Mutating a minibinder against a PIN domain protein

The target is a putative nucleic acid-binding protein from Alphaproteobacteria that contains a PIN domain.

Target sequence: MIVLDTNVISELLGVKADNGLRKWLVGLDDTPLATTSITIAEIEFGIQRLPAGARRNQLHTAFETYIRTLPVLPLDDVAAYKAGQYRALRESAGRPATLADMMIAGIVSVVGGTLATRNTKDFTGLPLQIIDPWQVQ

Starting binder sequence: PEEAMREISRRVEEEARRLEANPGIPPTEITFRQLDLLYELAEERGIPPDHPLVTEVQSAIYIAHRERLERKRAQ

The two are predicted to dock like this:
């Protein structure tokens, strides 16, 4: 299972997503894809802070429509414990990370999946599989 | 504008049917080609990508994408 991070989903919502990202997704048609409830919250926040108007409405419609094609993985208690452990690990390594990123990492760990993100440096040193879709082209 | 968008919608659906006749084309590729065609045809006619009718066709493409994936999984 590959779990799509916020920056991957956001790119797909644009008018013309990056060609490398699109080619990568085409090659994954048989691979289970998912996103997280954390990503939903982050994208919804970004859309809601836009000025009211046609652009904000267009993005919100695209987001709601696209989410219907993907499973949304929850932050359960096991994932929450892992998020706390990973956050502490990152801090002790001198590479503090946001709680939101560590919650995503915890969710990915629970499902034994691979995290797809452009910001791989935000997850270095964690015991999980990470791929940058923009780097595999 | 409504007539232009009905023509665009028809061409987008026709392109998908043409591609679906080839079982070697992945469902996600069909969807991206529909999106590209939608925006190219809208741009040619001076219709902005955030126009409500463009958004309606885009939403229909994503619904069809989900259905393509469900059909492939059922095979």
């Amino acid at each position: 299972m590959i779990v799509l991070d916020t920056n991957v989903i956001s790119e797909l919502l644009g008018v013309k997503a990056d060609n490398g990202l699109r080619k990568w997704l085409v090659g994954l048609d048989d691979t289970p894809l998912a996103t997280t409830s954390i990503t939903i919250a982050e994208i919804e926040f970004g859309i809601q802070r836009l000025p009211a108007g046609a652009r904000r409405n267009q993005l919100h419609t695209a987001f709601e429509t696209y989410i219907r094609t993907l499973p949304v993985l929850p932050l359960d208690d096991v994932a929450a414990y892992k998020a706390g452990q990973y956050r502490a690990l990152r801090e002790s390594a001198g590479r503090p990370a946001t709680l939101a990123d560590m919650m995503i990492a915890g969710i990915v760990s629970v499902v034994g999946g691979t995290l797809a993100t452009r910001n791989t440096k935000d997850f270095t040193g964690l015991p999980l599989q990470i791929i940058d879709p923009w780097q595999v082209q | 504008p409504e007539e232009a968008m009905r023509e665009i919608s028809r061409r987008v659906e026709e392109e998908a049917r043409r591609l679906e006749a080839n079982p070697g084309i992945p469902p996600t590729e069909i969807t991206f080609r529909q999106l590209d065609l939608l925006y190219e045809l809208a741009e040619e006619r001076g219709i902005p990508p955030d126009h409500p009718l463009v958004t309606e066709v885009q939403s229909a493409i994503y619904i069809a994408h989900r259905e393509r994936l469900e059909r492939k999984r059922a095979q």

Every structure and every change in binding that follows is predicted by computation, and none is measured.

1. If the binder is given F32L, it is predicted to bind the target worse than the starting design, our first reference. This mutation trades an aromatic ring in the binder's second helix for a smaller, branched side chain. Lost hydrophobic surface may be the cause, but neither design can be placed reliably on the target.

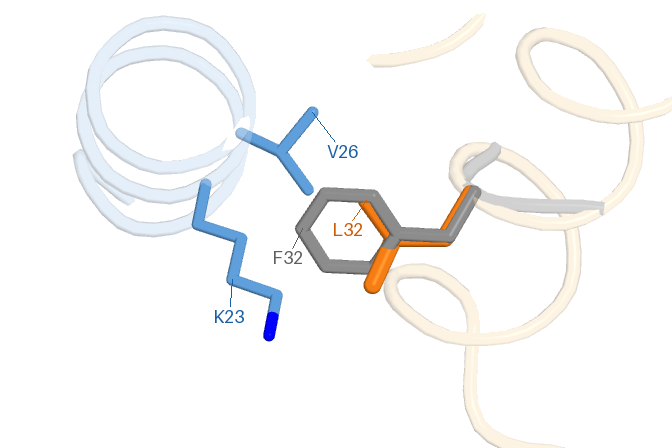
F32L near target K23 and V26, with the old binder laid onto the new pose, the old side chain gray, the new one orange and target residues blue. Throughout, dashed lines are the polar contacts of just the one model drawn; the text counts only contacts that most of the models share.

2. As for Y39F with D50I, the binder is predicted to end up binding about as well as before. The second helix loses a hydroxyl, and a binder loop loses a negative charge. With no dependable pose for either design, contacts cannot explain the result, and we keep the reference.

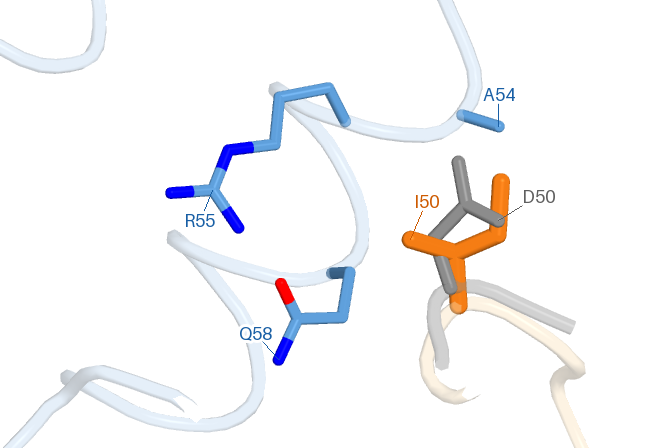
D50I beside target A54, R55 and Q58.

3. If Y39W is made, the binder is expected to bind equally well. Position 39 seems to tolerate a larger aromatic ring, although the binder's placement remains uncertain. The reference stays.

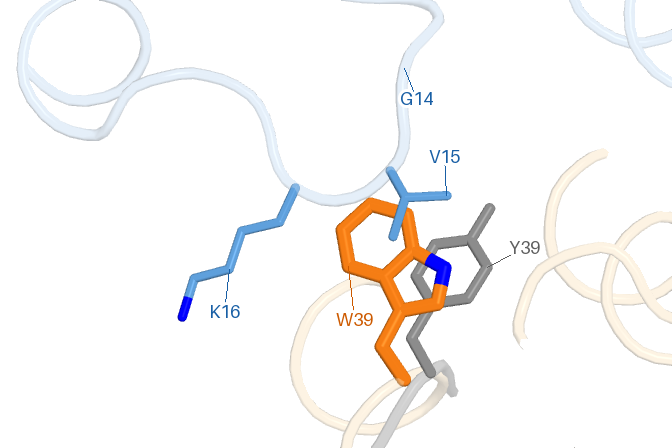
Y39W with target G14, V15 and K16.

4. Predicted binding after F32V is worse than that of the reference. We still have no trustworthy contacts, but valine, like leucine, is smaller than phenylalanine and lacks its ring. That suggests hydrophobic character alone is not enough at binder position 32.

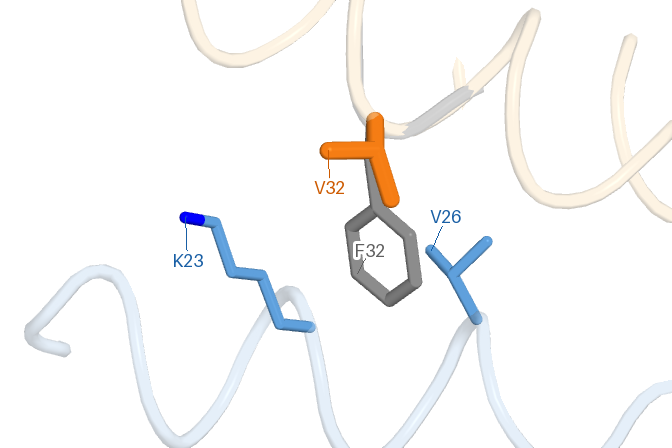
F32V near target K23 and V26, with the old binder laid onto the new pose.

5. Given K72G, the binder is predicted to bind worse. Its third helix loses a long, positively charged side chain and gains a residue that tends to destabilize helices. Either could matter, and without a settled pose we cannot choose between them.

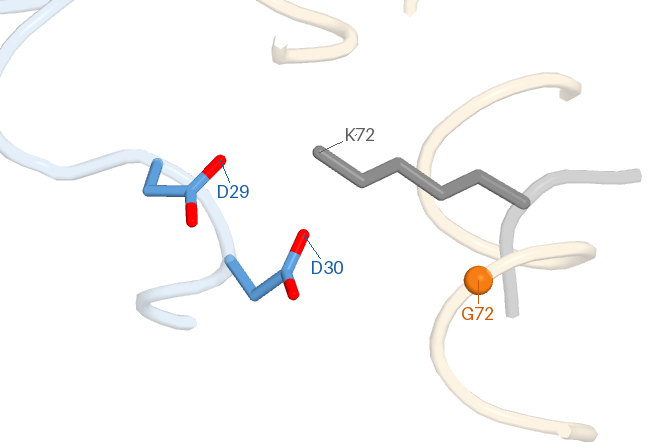
K72G with target D29 and D30.

6. As for A60G, the binder ends up with better predicted binding. It now adopts a credible pose, yet G60, in its third helix, makes no consistent contact with the target. Removing the methyl group may let the helices settle differently, but the contacts do not explain the gain. This variant becomes the reference.

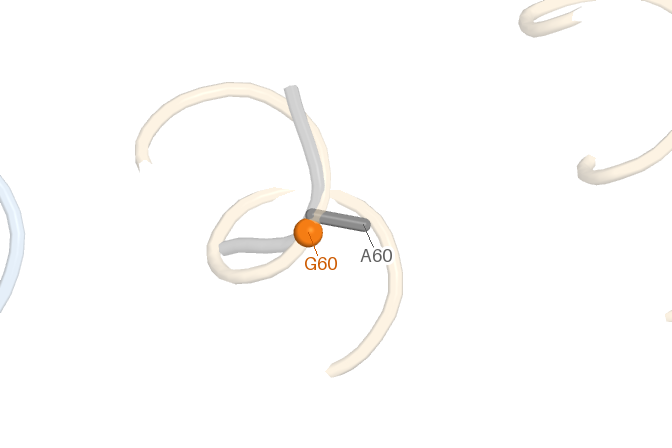
A60G, with no target residue near enough to draw.

7. If Q58M is made, the binder is expected to bind far better. The old glutamine in the third helix forms a hydrogen bond with the target's own Q58, whereas methionine lies against target T61 and A62. Its flexible, nonpolar chain plausibly fits that helical surface more snugly. Target Q58 also gains a hydrogen bond to the backbone of binder P49. We carry Q58M forward with A60G.

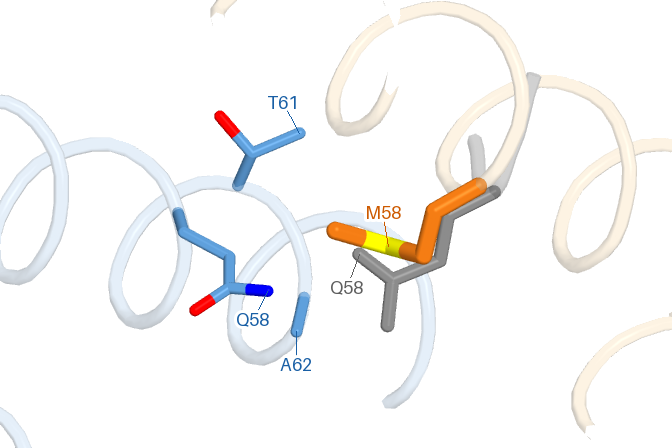
Binder mutation Q58M with target Q58, T61 and A62.

8. Modelled binding after P49L with M58Q is far worse than that of the reference. There, binder P49 touches target V15 and hydrogen-bonds through its backbone to target Q58, while binder M58 covers target T61 and A62. The variant has no reliable placement. Undoing the methionine probably hurts, but losing the loop's rigid proline may contribute too.

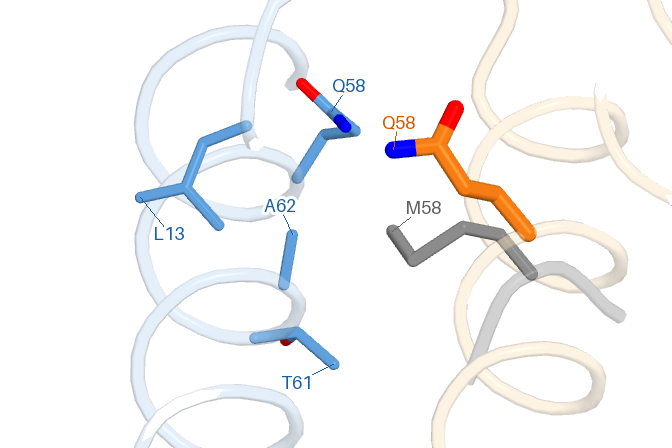
M58Q among target L13, Q58, T61 and A62.

9. If the binder is given F32L and Y62Q, it is expected to bind far worse. In the reference, binder F32 nestles among target L12, R22, L25 and V26, and binder Y62 rests on target A62, T65 and Y66. With both rings gone, the pose becomes uncertain. Lost packing is a reasonable explanation, though we cannot divide the blame.

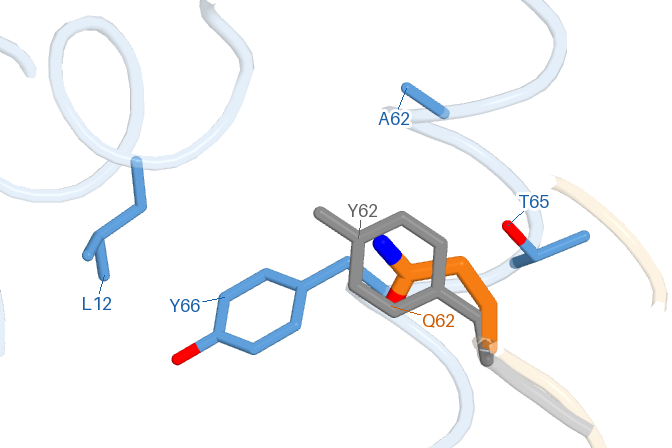
Y62Q with target L12, A62, T65 and Y66, the variant overlaid on the earlier pose.

10. As for P26R, the binder is predicted to end up binding worse. The loop proline touches target V26, and arginine keeps that contact while also reaching target D29. The added contact does not explain the loss; perhaps proline's stiffness helps shape the loop.

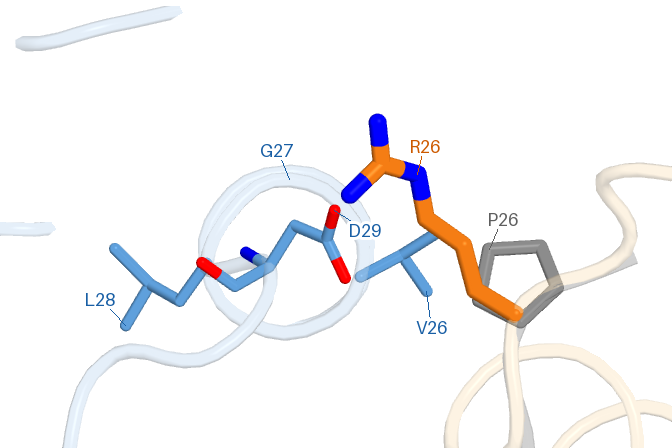
P26R beside target V26, G27, L28 and D29.

11. If F32S is made, the binder is expected to bind far worse. A small, polar serine can hardly replace a ring against target L12, R22, L25 and V26, and no convincing pose remains. Because this mutation comes alone, it points to binder F32 as an anchor on that largely hydrophobic patch.

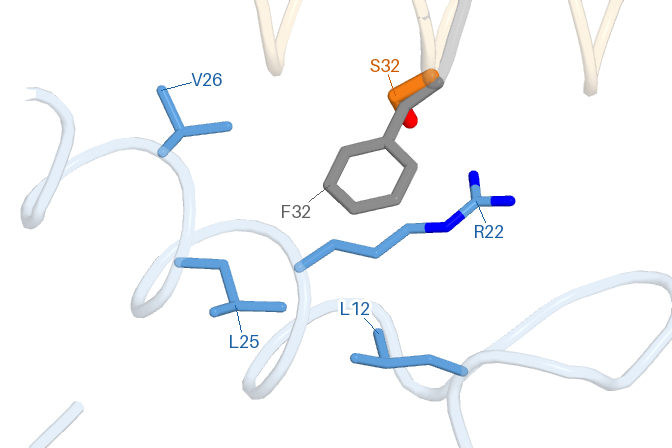
F32S with target L12, R22, L25 and V26, the variant overlaid on the earlier pose.

12. Computed binding after S59L with K72H is far worse than that of the reference. Binder S59 only grazes target T61 and T65, while binder K72 forms salt bridges with target D29 and D30. The variant cannot be placed with confidence. Leucine may crowd the target helix, and the shorter, mostly neutral histidine may forfeit the charge pairing, but their effects are not separated here.

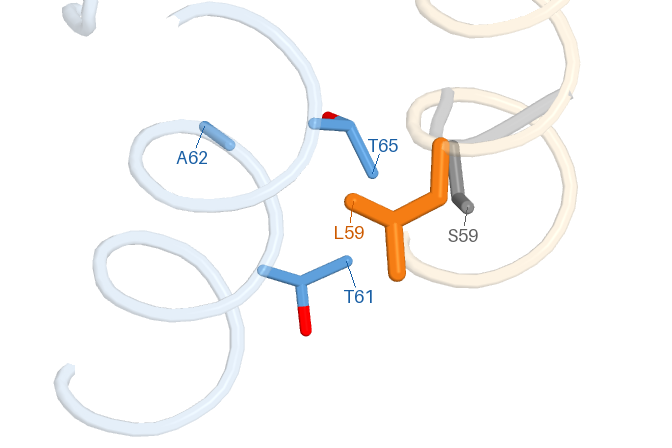
S59L with target T61, A62 and T65, the variant overlaid on the earlier pose.

13. Given M58I, the binder is predicted to bind far worse. Methionine reaches target T61 and A62, but isoleucine holds no lasting target contact. Elsewhere, binder T28 meets target L25 and binder T55 meets target Q58, while binder D50 loses its contact with that glutamine. Both side chains are hydrophobic, so methionine's advantage probably lies in its longer, unbranched shape.

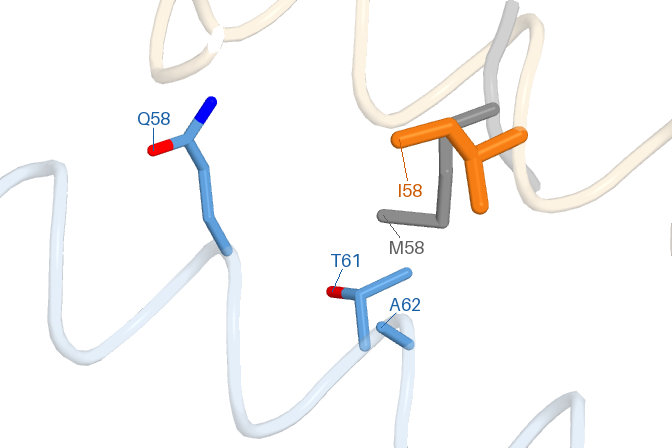
M58I with target Q58, T61 and A62.

14. As for S59A with Y62H, the binder ends up with better predicted binding. Alanine, like serine, just brushes target T61 and T65. Histidine keeps tyrosine's contacts with target A62, T65 and Y66 and adds a hydrogen bond to T65. Binder T28 also gains contact with target L25, although binder P49 loses its backbone hydrogen bond to target Q58 and binder R66 approaches the similarly charged target R68. A ring that both packs and hydrogen-bonds may suit this partly polar patch, but neither mutation can be credited alone. Both enter the reference.

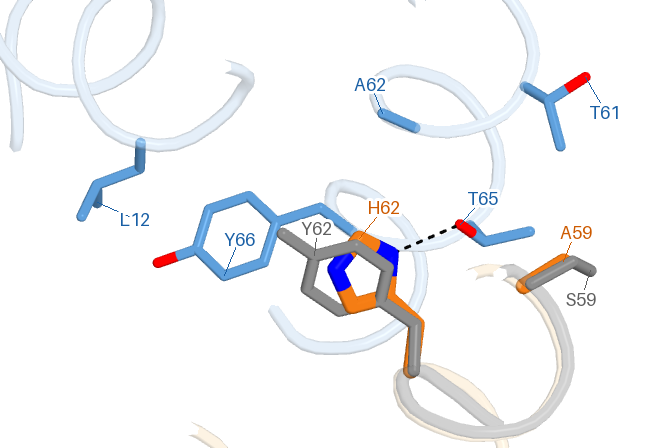
Y62H and S59A with target L12, T61, A62, T65 and Y66.

15. If Y39I is made, the binder is expected to bind far worse. The tyrosine leans on V15 in a target loop, and with isoleucine the pose is no longer dependable. The variants carrying phenylalanine or tryptophan here are predicted to be neutral, albeit in the starting design, so a broad aromatic face may be what counts.

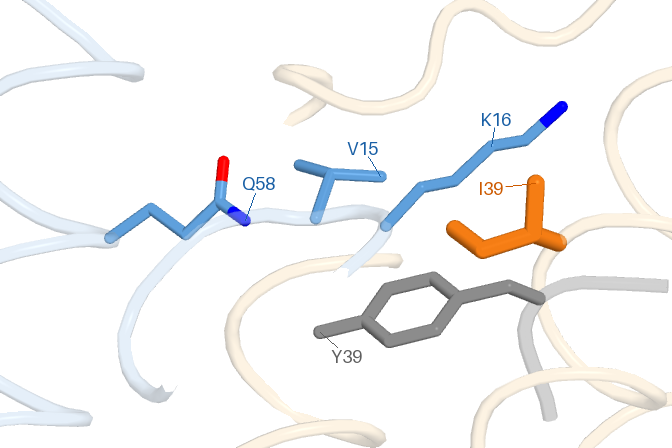
Y39I with target V15, K16 and Q58.

16. Predicted binding after F32L is far worse than that of the current reference. Phenylalanine still sits against target L12, R22, L25 and V26, whereas the leucine variant has no well-defined placement. This agrees with the first variant and suggests that leucine cannot fill the space the ring occupies.

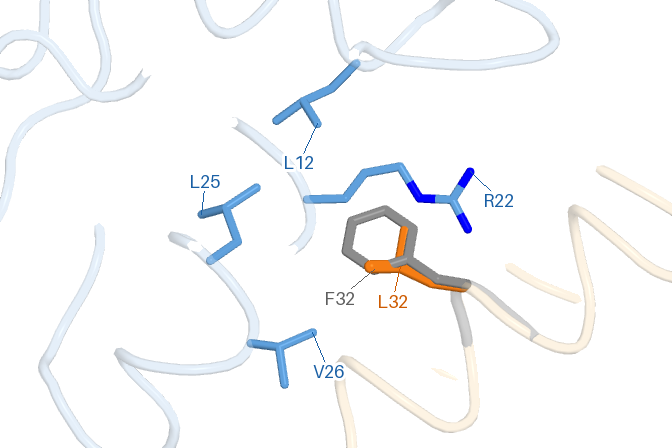
F32L with target L12, R22, L25 and V26, the variant overlaid on the earlier pose.

17. If the binder is given A59L, it is expected to bind far worse. Alanine makes only glancing contact with target T61 and T65, and leucine leaves the pose unresolved. Both variants with leucine here fare badly, so that light contact probably marks a narrow gap with little room for bulk.

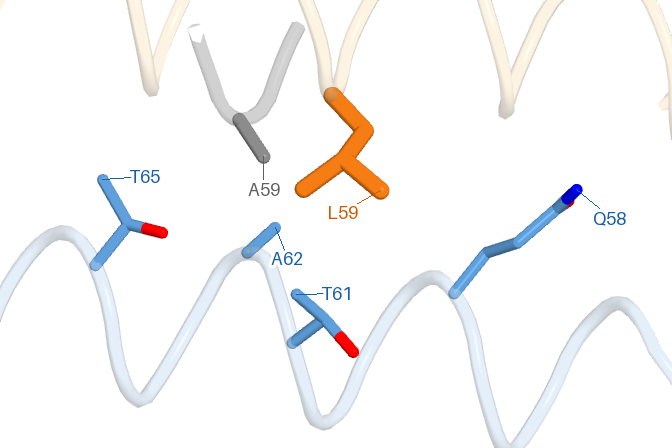
A59L with target Q58, T61, A62 and T65.

18. As for D50L, the binder is predicted to end up binding far worse. The loop aspartate lies against target A54, R55 and Q58, and the variant loses a reliable pose. Aspartate may suit these polar, positively charged surroundings. The neutral result for D50I with Y39F comes from a design that perhaps has no settled interface to lose.

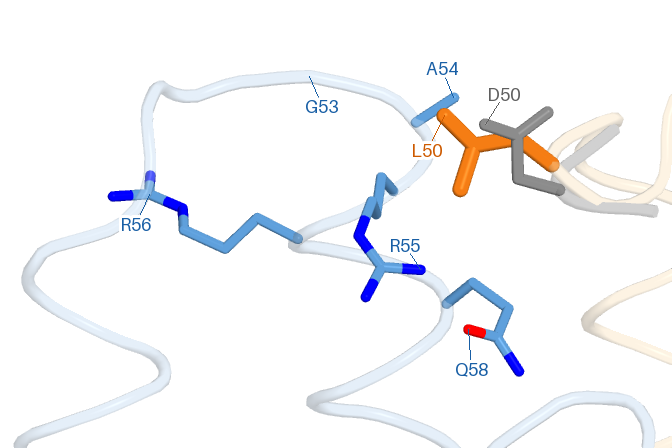
D50L with target G53, A54, R55, R56 and Q58, the variant overlaid on the earlier pose.

The best design overall is variant 14, which carries Q58M, S59A, A60G and Y62H. It has a confidently modelled interface and is predicted to bind far better than the starting design.

Final binder sequence: PEEAMREISRRVEEEARRLEANPGIPPTEITFRQLDLLYELAEERGIPPDHPLVTEVMAGIHIAHRERLERKRAQ

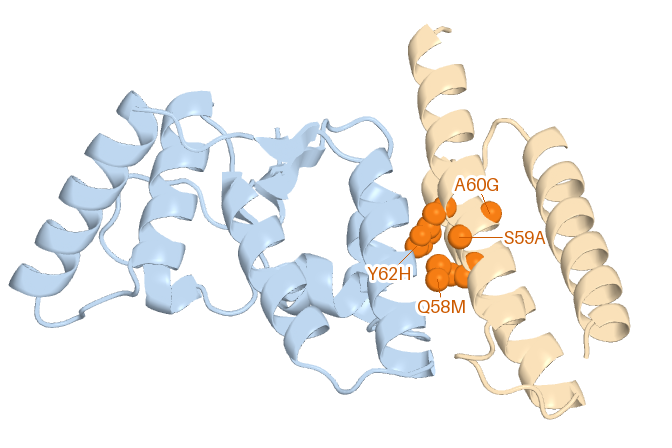
The whole final complex, with the target pale blue, the binder pale orange and side chains that differ from the start as orange spheres.

So what does this target want from a binder? On the binder's second helix, the predictions favor phenylalanine at 32, against target L12, R22, L25 and V26, and an aromatic ring at 39, against target V15. On the third helix, they favor a long, flexible methionine at 58, over target T61 and A62, and glycine at 60. They also favor a small residue at 59 with a ring at 62, the best pair tried being alanine and a histidine that hydrogen-bonds to target T65.

Around that core, the predictions support keeping binder P26, D50 and K72, the last paired with target D29. Binder D36 also forms a modelled salt bridge with target R22, though no variant tests it. What they disfavor is a smaller, nonaromatic side chain at 32 or 39, isoleucine or glutamine at 58, and leucine at 50 or 59.